A nanobody against a DUF4864 domain-containing protein, mutation by mutation

The target was a DUF4864 domain-containing protein from Hwanghaeella grinnelliae, possibly a single domain of it: MRKRPRPGPFSVPVDEKGKVMTRIPAFSRLHAPTLTILILAACLAGLPRAGQAQTAEQQAAIVTVIESQLNAFRRNDGPGAYGFAAPNIRTIFPTAEVFMDMVRGGYGFLIDPAAVEFLDVRAKGGDLYQAVRVIDRDGKRRIAIYQMERQEDGTWKIAAVYITEDPDAAV
The binder was a nanobody of 117 residues, numbered sequentially, which began as: QVQLQESGGGLVQPGGSLRLSCAASGSITDRNMVGWYRQAPGKQREPVAISLSEGRAEYAEPVKGRFTISRDNAQNKVYLQMNSLKPEDTAVYYCWLFSKSSGQQSWGQGTQVTVSS

Predicted complex (target, then binder):
Amino acid sequence: MRKRPRPGPFSVPVDEKGKVMTRIPAFSRLHAPTLTILILAACLAGLPRAGQAQTAEQQAAIVTVIESQLNAFRRNDGPGAYGFAAPNIRTIFPTAEVFMDMVRGGYGFLIDPAAVEFLDVRAKGGDLYQAVRVIDRDGKRRIAIYQMERQEDGTWKIAAVYITEDPDAAV
Amino acid sequence: QVQLQESGGGLVQPGGSLRLSCAASGSITDRNMVGWYRQAPGKQREPVAISLSEGRAEYAEPVKGRFTISRDNAQNKVYLQMNSLKPEDTAVYYCWLFSKSSGQQSWGQGTQVTVSS
Repeated sequence: MRKRPRPGPFSVPVDEKGKVMTRIPAFSRLHAPTLTILILAACLAGLPRAGQAQTAEQQAAIVTVIESQLNAFRRNDGPGAYGFAAPNIRTIFPTAEVFMDMVRGGYGFLIDPAAVEFLDVRAKGGDLYQAVRVIDRDGKRRIAIYQMERQEDGTWKIAAVYITEDPDAAV
Repeated sequence: QVQLQESGGGLVQPGGSLRLSCAASGSITDRNMVGWYRQAPGKQREPVAISLSEGRAEYAEPVKGRFTISRDNAQNKVYLQMNSLKPEDTAVYYCWLFSKSSGQQSWGQGTQVTVSS
């Protein structure tokens, strides 16, 4: 995980967190179209490109990784779940047992949730940020933002998970 | 942000013992993971001992059976008892805290442990 001097994302509702970690905003559709227009206005002296870099193949790949880790949690497969963590996570949590202790204590709602819905995804800084709605067994709704990091071999790993309240939960 | 301050390092002969202490500026609860890492000259920082839930702990192989991590949440302290010390235990030892609620980690400034005749 990239070091953040800012507060961690895990217990704080996300209010327009923008940047890399705790700053990712409430992941509404509000930015993608307008950012595309802004980018088109600028840089190439003729060749603006939107951040459409996430292809359908990349989207499918990161969804598969996230689903595989969630399935490993359901099976109580700590080593399997740990295998999807990016190097920054492995540096901090050096074994699957330490990693799973953190998951059980801070992300228990990811272990056998009642429902999971994949929402929008954004590209930023070479990473993909996949929003996922998670409903736990008590019916509590959360948005988990998975920061997906591409590895040198082209595979994807989970570098961070940011948790915020689901803005639609009030209904 | 919790601030951490280590103490108890020093010079000790092989076979000796030291007890490291770490004082936290805020509350330590069961929502915190705590641990000790070390960095020897020219090496990367490495895990030594990490306190887990339900009184469990994980130890690096070179220190198993010789080192014991403990915590006193009421006093906001973390300890590392180091017995049967060896020259290869020479390093700066860092206290570490991770908040399961916020996802943030905190590091102490480190305390030097030197094991030498």

Every structure and every effect described here was computed, by comparing a prediction model's interface scores between variants; nothing was measured.

In the starting model, the nanobody sat on a helical stretch of the target and the loop beside it. The greasy part of that surface was I92, F93, P94, V98 and M102; the acidic part was E97 and D101. From the binder, I50 and L52 in CDR2 and W96 and F98 in CDR3 covered the greasy part, with M33 from CDR1. R56 in CDR2 and K100 in CDR3 formed salt bridges to the acids. E58, at the end of CDR2, was an acid lying close to the target's own E97.

1. The first variant carried R31N in CDR1 and S102A in CDR3. R31 had hydrogen-bonded to the backbone of the target's G105, while S102 had no steady contact. Introduced into the parent, the pair produced no net change in predicted binding, so the parent stayed. N31 lost the hydrogen bond, and A102 only brushed R6 and P7. The R31 bond was probably worth little, since a shorter polar residue did without it.

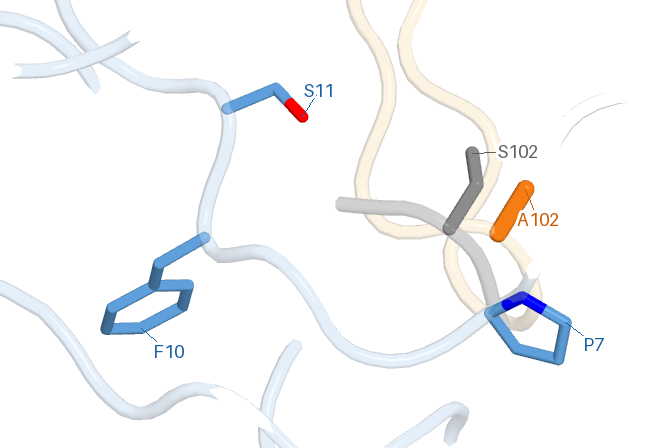
S102A in close-up, with the old side chain in gray, the new one in orange and target residues P7, F10 and S11 in blue. In every panel, a dashed line is a polar contact in that particular model; the discussion ignores those that don't recur across predictions.

2. Next came R56M in CDR2 with S102G in CDR3. R56 had bridged to both E97 and D101, with the target's R104 also nearby; S102 again had no steady contact. Predicted affinity class for R56M with S102G: compromised, and heavily. The parent stayed. M56 made only a faint contact with E97, and G102 made none that held. Methionine has no charge to offer two acids, which probably mattered, though this variant alone could not separate the two mutations.

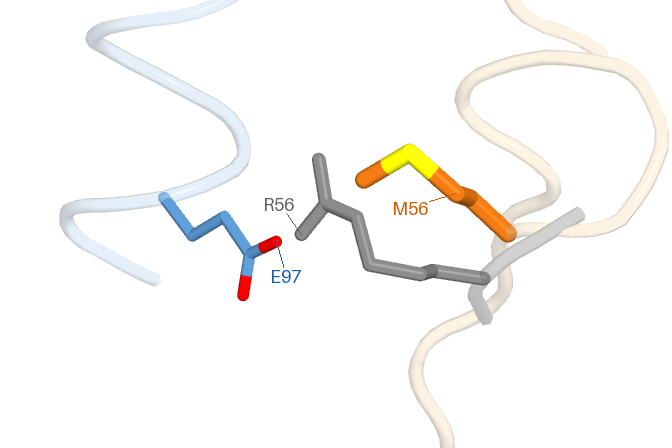
R56M in close-up near target residue E97, with the old binder laid onto the new pose.

3. This variant paired E58L in CDR2 with F98W in CDR3. E58 had packed against E97 and V98 despite its like charge beside E97; F98 had packed on F93 and M102. With both mutations applied, binding to the target was presumably much reduced, and the parent was kept. L58 still packed on E97 but lost V98, while W98 kept both of the old partners. The pose shifted, and R31's bond to G105 and R56's bridge to D101 disappeared. Those losses may explain the drop, but the blame cannot be divided between the mutations.

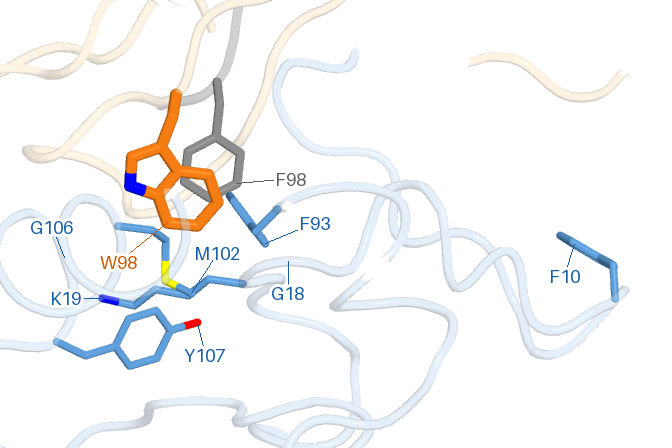
F98W in close-up, with target residues including F93, M102, G106 and Y107.

4. S101A was a single mutation in CDR3, at a serine with no steady contact. Introduced into the parent, it produced no net change in predicted binding, and the parent stayed. A101 lightly touched G105, while I50 lost its packing on V98 and Q105 its packing on I92. The serine's hydroxyl had no steady partner to lose, which fits the flat result.

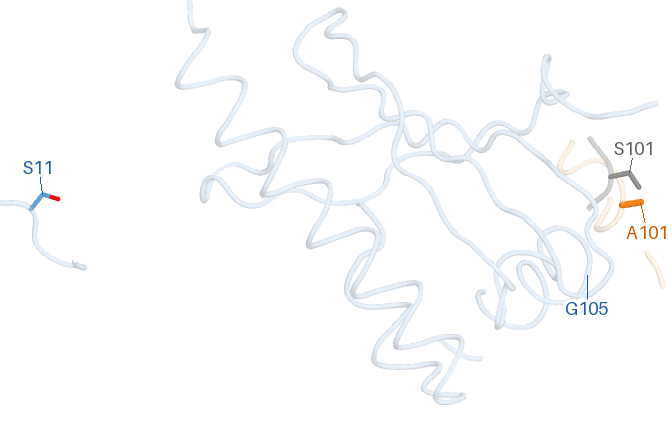
S101A in close-up, with target residues S11 and G105.

5. K100S, also alone, replaced the CDR3 lysine that bridged to D101 and packed on G105. Predicted affinity class for K100S: severely compromised. The parent did not change. S100 still packed on G105, and its backbone gained a hydrogen bond with the backbone of G106, but the bridge to D101 was gone. So were R31's bond to G105 and R56's bridge to D101. The likely reason is that serine is too short and uncharged to replace lysine's contact with the acid.

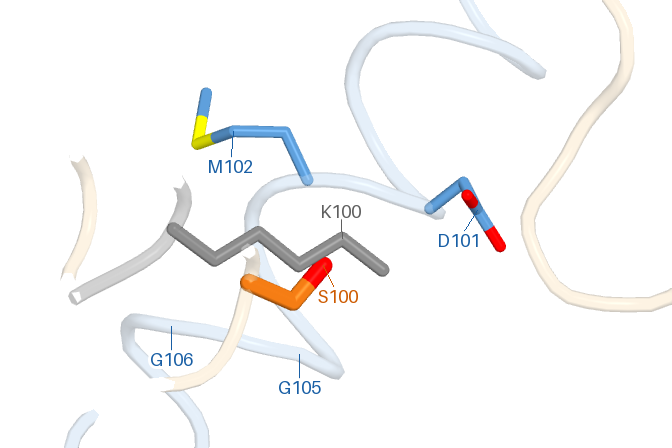
K100S in close-up, with target residues D101, M102, G105 and G106.

6. Two CDR2 mutations followed together, I50L and E58P. I50 had packed on P94 and V98; E58 had packed on E97 and V98, its charge near that of E97. With I50L and E58P applied, binding to the target was presumably much reduced, so the parent stayed. L50 kept both of its partners, P58 made only faint contact with E97 and V98, and the pose moved. The thin contact at 58 is a plausible cause, but the mutations were not tested apart.

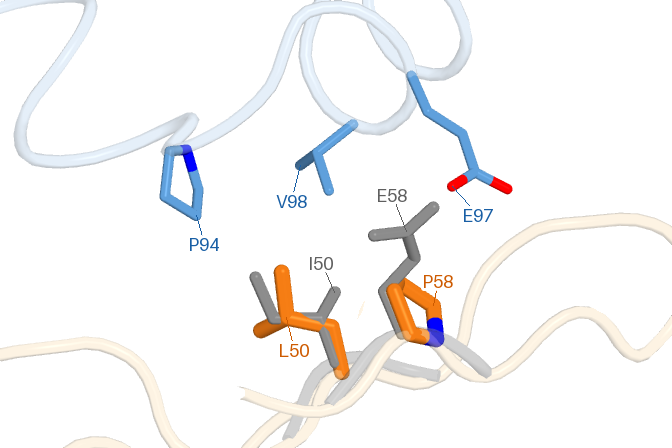
E58P and I50L in close-up, with target residues P94, E97 and V98 and the old binder laid onto the new pose.

7. E58Y then changed position 58 alone, replacing the same glutamate beside E97. Introduced into the parent, it produced a gain in predicted binding and became the new parent. Y58 packed on P94, T95 and V98, while Q105 lost its packing on I92. The likely reason is twofold: the repulsion between two acids was removed, and an aromatic ring covered more of the greasy surface.

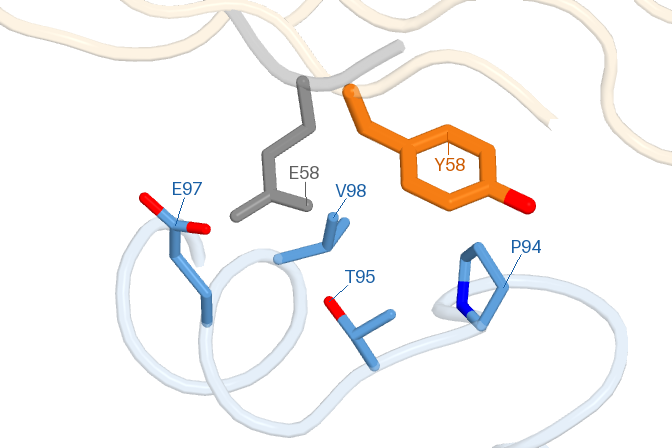
E58Y in close-up, with target residues P94, T95, E97 and V98.

8. On that Y58 parent, I50T replaced the CDR2 isoleucine packed on P94 and V98. Predicted affinity class for I50T: compromised, by a clear but not extreme margin. The parent was kept. T50 only grazed V98, lost P94, and the pose shifted. Threonine is smaller and more polar than isoleucine, so it probably filled this greasy spot less well.

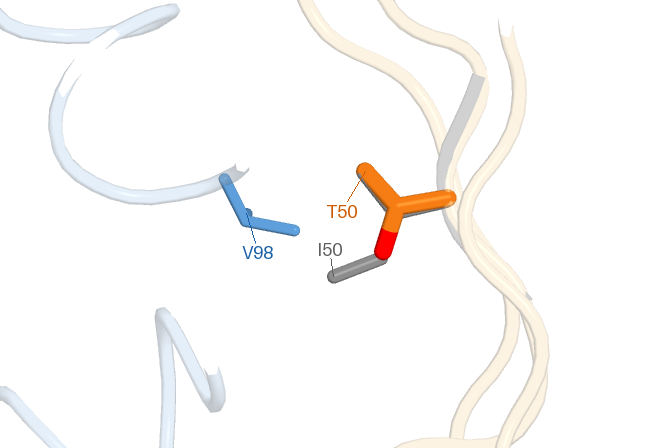
I50T in close-up near target residue V98, with the old binder laid onto the new pose.

9. F98E and G103A came together in CDR3. In this parent, F98 packed on P9, F93 and M102, and G103 lightly touched several residues from P7 to F10, plus Y107. With both mutations applied, binding to the target was presumably much reduced, and the parent stayed. E98 kept only weak contact with F93 and M102, and A103 only with Y107. M33 gained packing on D101. A charged side chain suits a greasy patch poorly, so F98E is the likelier culprit, though G103A was never tried alone.

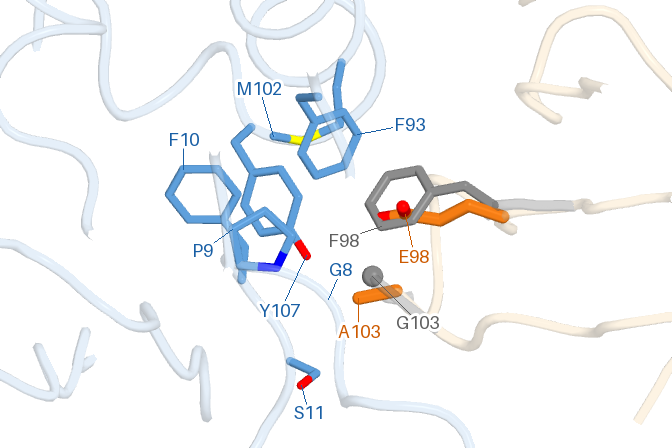
F98E and G103A in close-up, with target residues including P9, F93, M102 and Y107.

10. S102G returned, this time alone, at a serine that now lightly touched R6, P7, G8 and Y107. Introduced into the parent, it produced no net change in predicted binding, and the parent stayed. G102 had equally light contacts, with R6, F10 and S11, and Q105 regained its packing on I92. Little was held here, so little was lost. The result also suggests that R56M caused most of the earlier drop, although that pair was tested on a different parent.

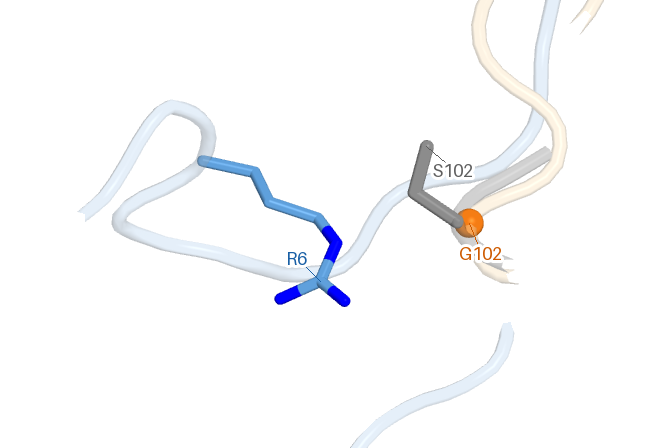
S102G in close-up near target residue R6, with the old binder laid onto the new pose.

11. Y58S in CDR2 was combined with S101F in CDR3. Y58 had packed on P94, T95 and V98; S101 had no steady contact. Predicted affinity class for Y58S with S101F: severely compromised, and the parent was unchanged. S58 only brushed T95 and V98, and F101 only G105. M33 gained packing on V98 and D101, but R31's bond to G105 and both of S53's hydrogen bonds to D101 vanished. Serine is too small to cover what tyrosine covered, a probable part of the loss; the share due to S101F is unknown.

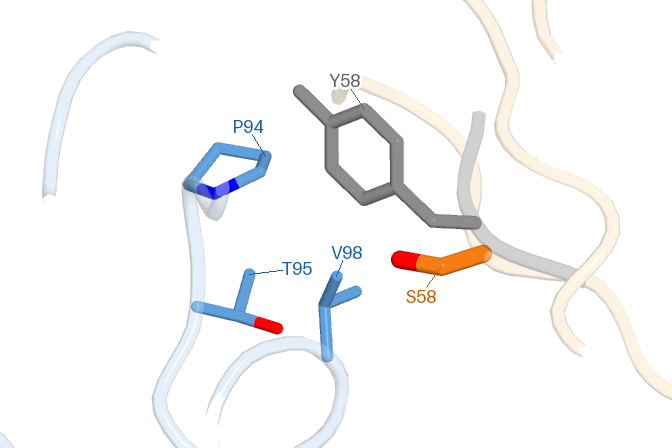
Y58S in close-up, with target residues P94, T95 and V98.

12. K100Y and G103R changed CDR3 together. K100 had its salt bridge to D101 and packed on G105; G103 had only light contacts. With both mutations applied, binding to the target was presumably enhanced, and the pair joined Y58 in the new parent. Y100 hydrogen-bonded to D101 and packed on G105 and G106. R103 hydrogen-bonded to the backbone of G106 and packed on Y107, F109 and I163, despite lying near the target's R142. The added contact from the long arginine is a likely contributor, but the two mutations were not separated.

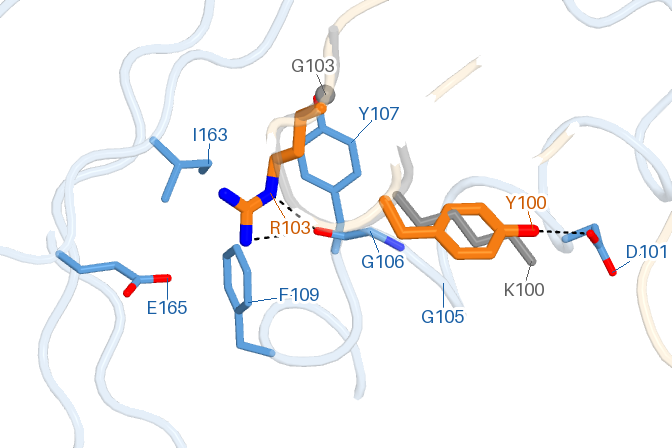
G103R and K100Y in close-up, with target residues including D101, G106, Y107, F109 and I163.

13. W96M and R103H were next, both in CDR3. W96 had packed on I92 and F93; R103 had the contacts just described. Introduced into the parent, the pair produced no net change in predicted binding, so the parent stayed. M96 barely reached I92. H103 kept the bond to G106's backbone and the packing on Y107, F109 and I163. Y100 lost its bond to D101, while F98 gained packing on Y107. Histidine, also polar and able to pack, probably did much the same job as arginine.

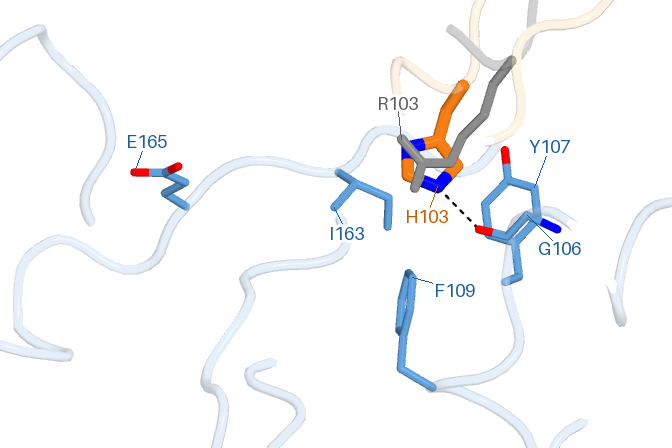
R103H in close-up, with target residues including G106, Y107, F109 and I163.

14. Y58W in CDR2 was paired with Y100K in CDR3. Y58 had packed on P94, T95 and V98; Y100 had bonded to D101 and packed on G105 and G106. Predicted affinity class for Y58W with Y100K: unaltered. The parent stayed. W58 kept all three partners, and K100 restored the salt bridge to D101 along with packing on G105. One large aromatic had replaced another, and one D101 partner another, which probably explains the balance.

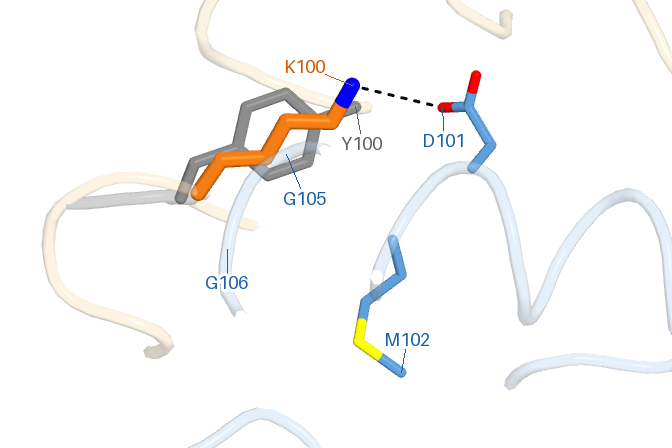
Y100K in close-up, with target residues D101, M102, G105 and G106 and the old binder laid onto the new pose.

15. S53P altered the CDR2 serine that hydrogen-bonded to D101 through both its backbone and its side chain. With S53P applied, binding to the target was presumably maintained, and the parent stayed. P53 packed on D101 without either bond, the pose shifted, and M33 and I50 each lost a contact. The contacts do not explain why these losses cost nothing.

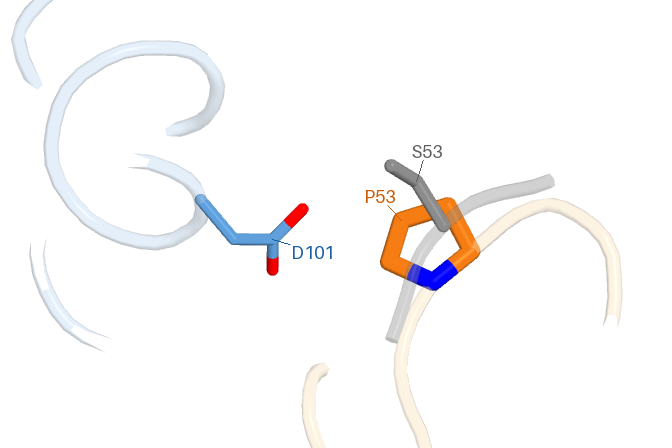
S53P in close-up, with target residue D101.

The overall best was therefore the parent from variant 12, carrying E58Y, K100Y and G103R, with a large predicted gain over the start and a confidently modelled interface: QVQLQESGGGLVQPGGSLRLSCAASGSITDRNMVGWYRQAPGKQREPVAISLSEGRAYYAEPVKGRFTISRDNAQNKVYLQMNSLKPEDTAVYYCWLFSYSSRQQSWGQGTQVTVSS

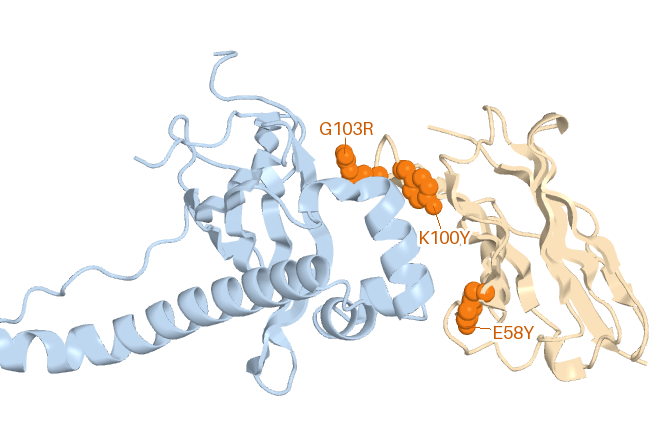
The whole final complex, with the target in pale blue, the binder in pale orange and the side chains that differ from the start as orange spheres.

What does this target want from a binder? The predictions favor a large aromatic at 58, lying over P94, T95 and V98. Tyrosine served well and tryptophan appeared to hold, whereas leucine, proline and serine each appeared in a much weaker pair. At 50 they favor a greasy side chain: threonine alone was a step down, and leucine remains unresolved.

The acids E97 and D101 call for a partner. Arginine at 56 bridged both, and its loss to methionine was probably costly. At 100, lysine or tyrosine could meet D101, while serine alone did badly. The tyrosine's hydrogen bond may not be essential, since the W96M and R103H pair lost it at no net cost.

At 103, a long or ring-bearing polar side chain could reach G106, Y107, F109 and I163; arginine and histidine both did so, though always alongside another mutation. At 98, phenylalanine is the safe choice, and an acid there looks unwise.

Positions 53, 101 and 102 looked forgiving, at least toward the proline, alanine and glycine tried alone at each in turn. The things to avoid are an acid beside E97, a small residue at 58 or 100, and the loss of positive charge at 56.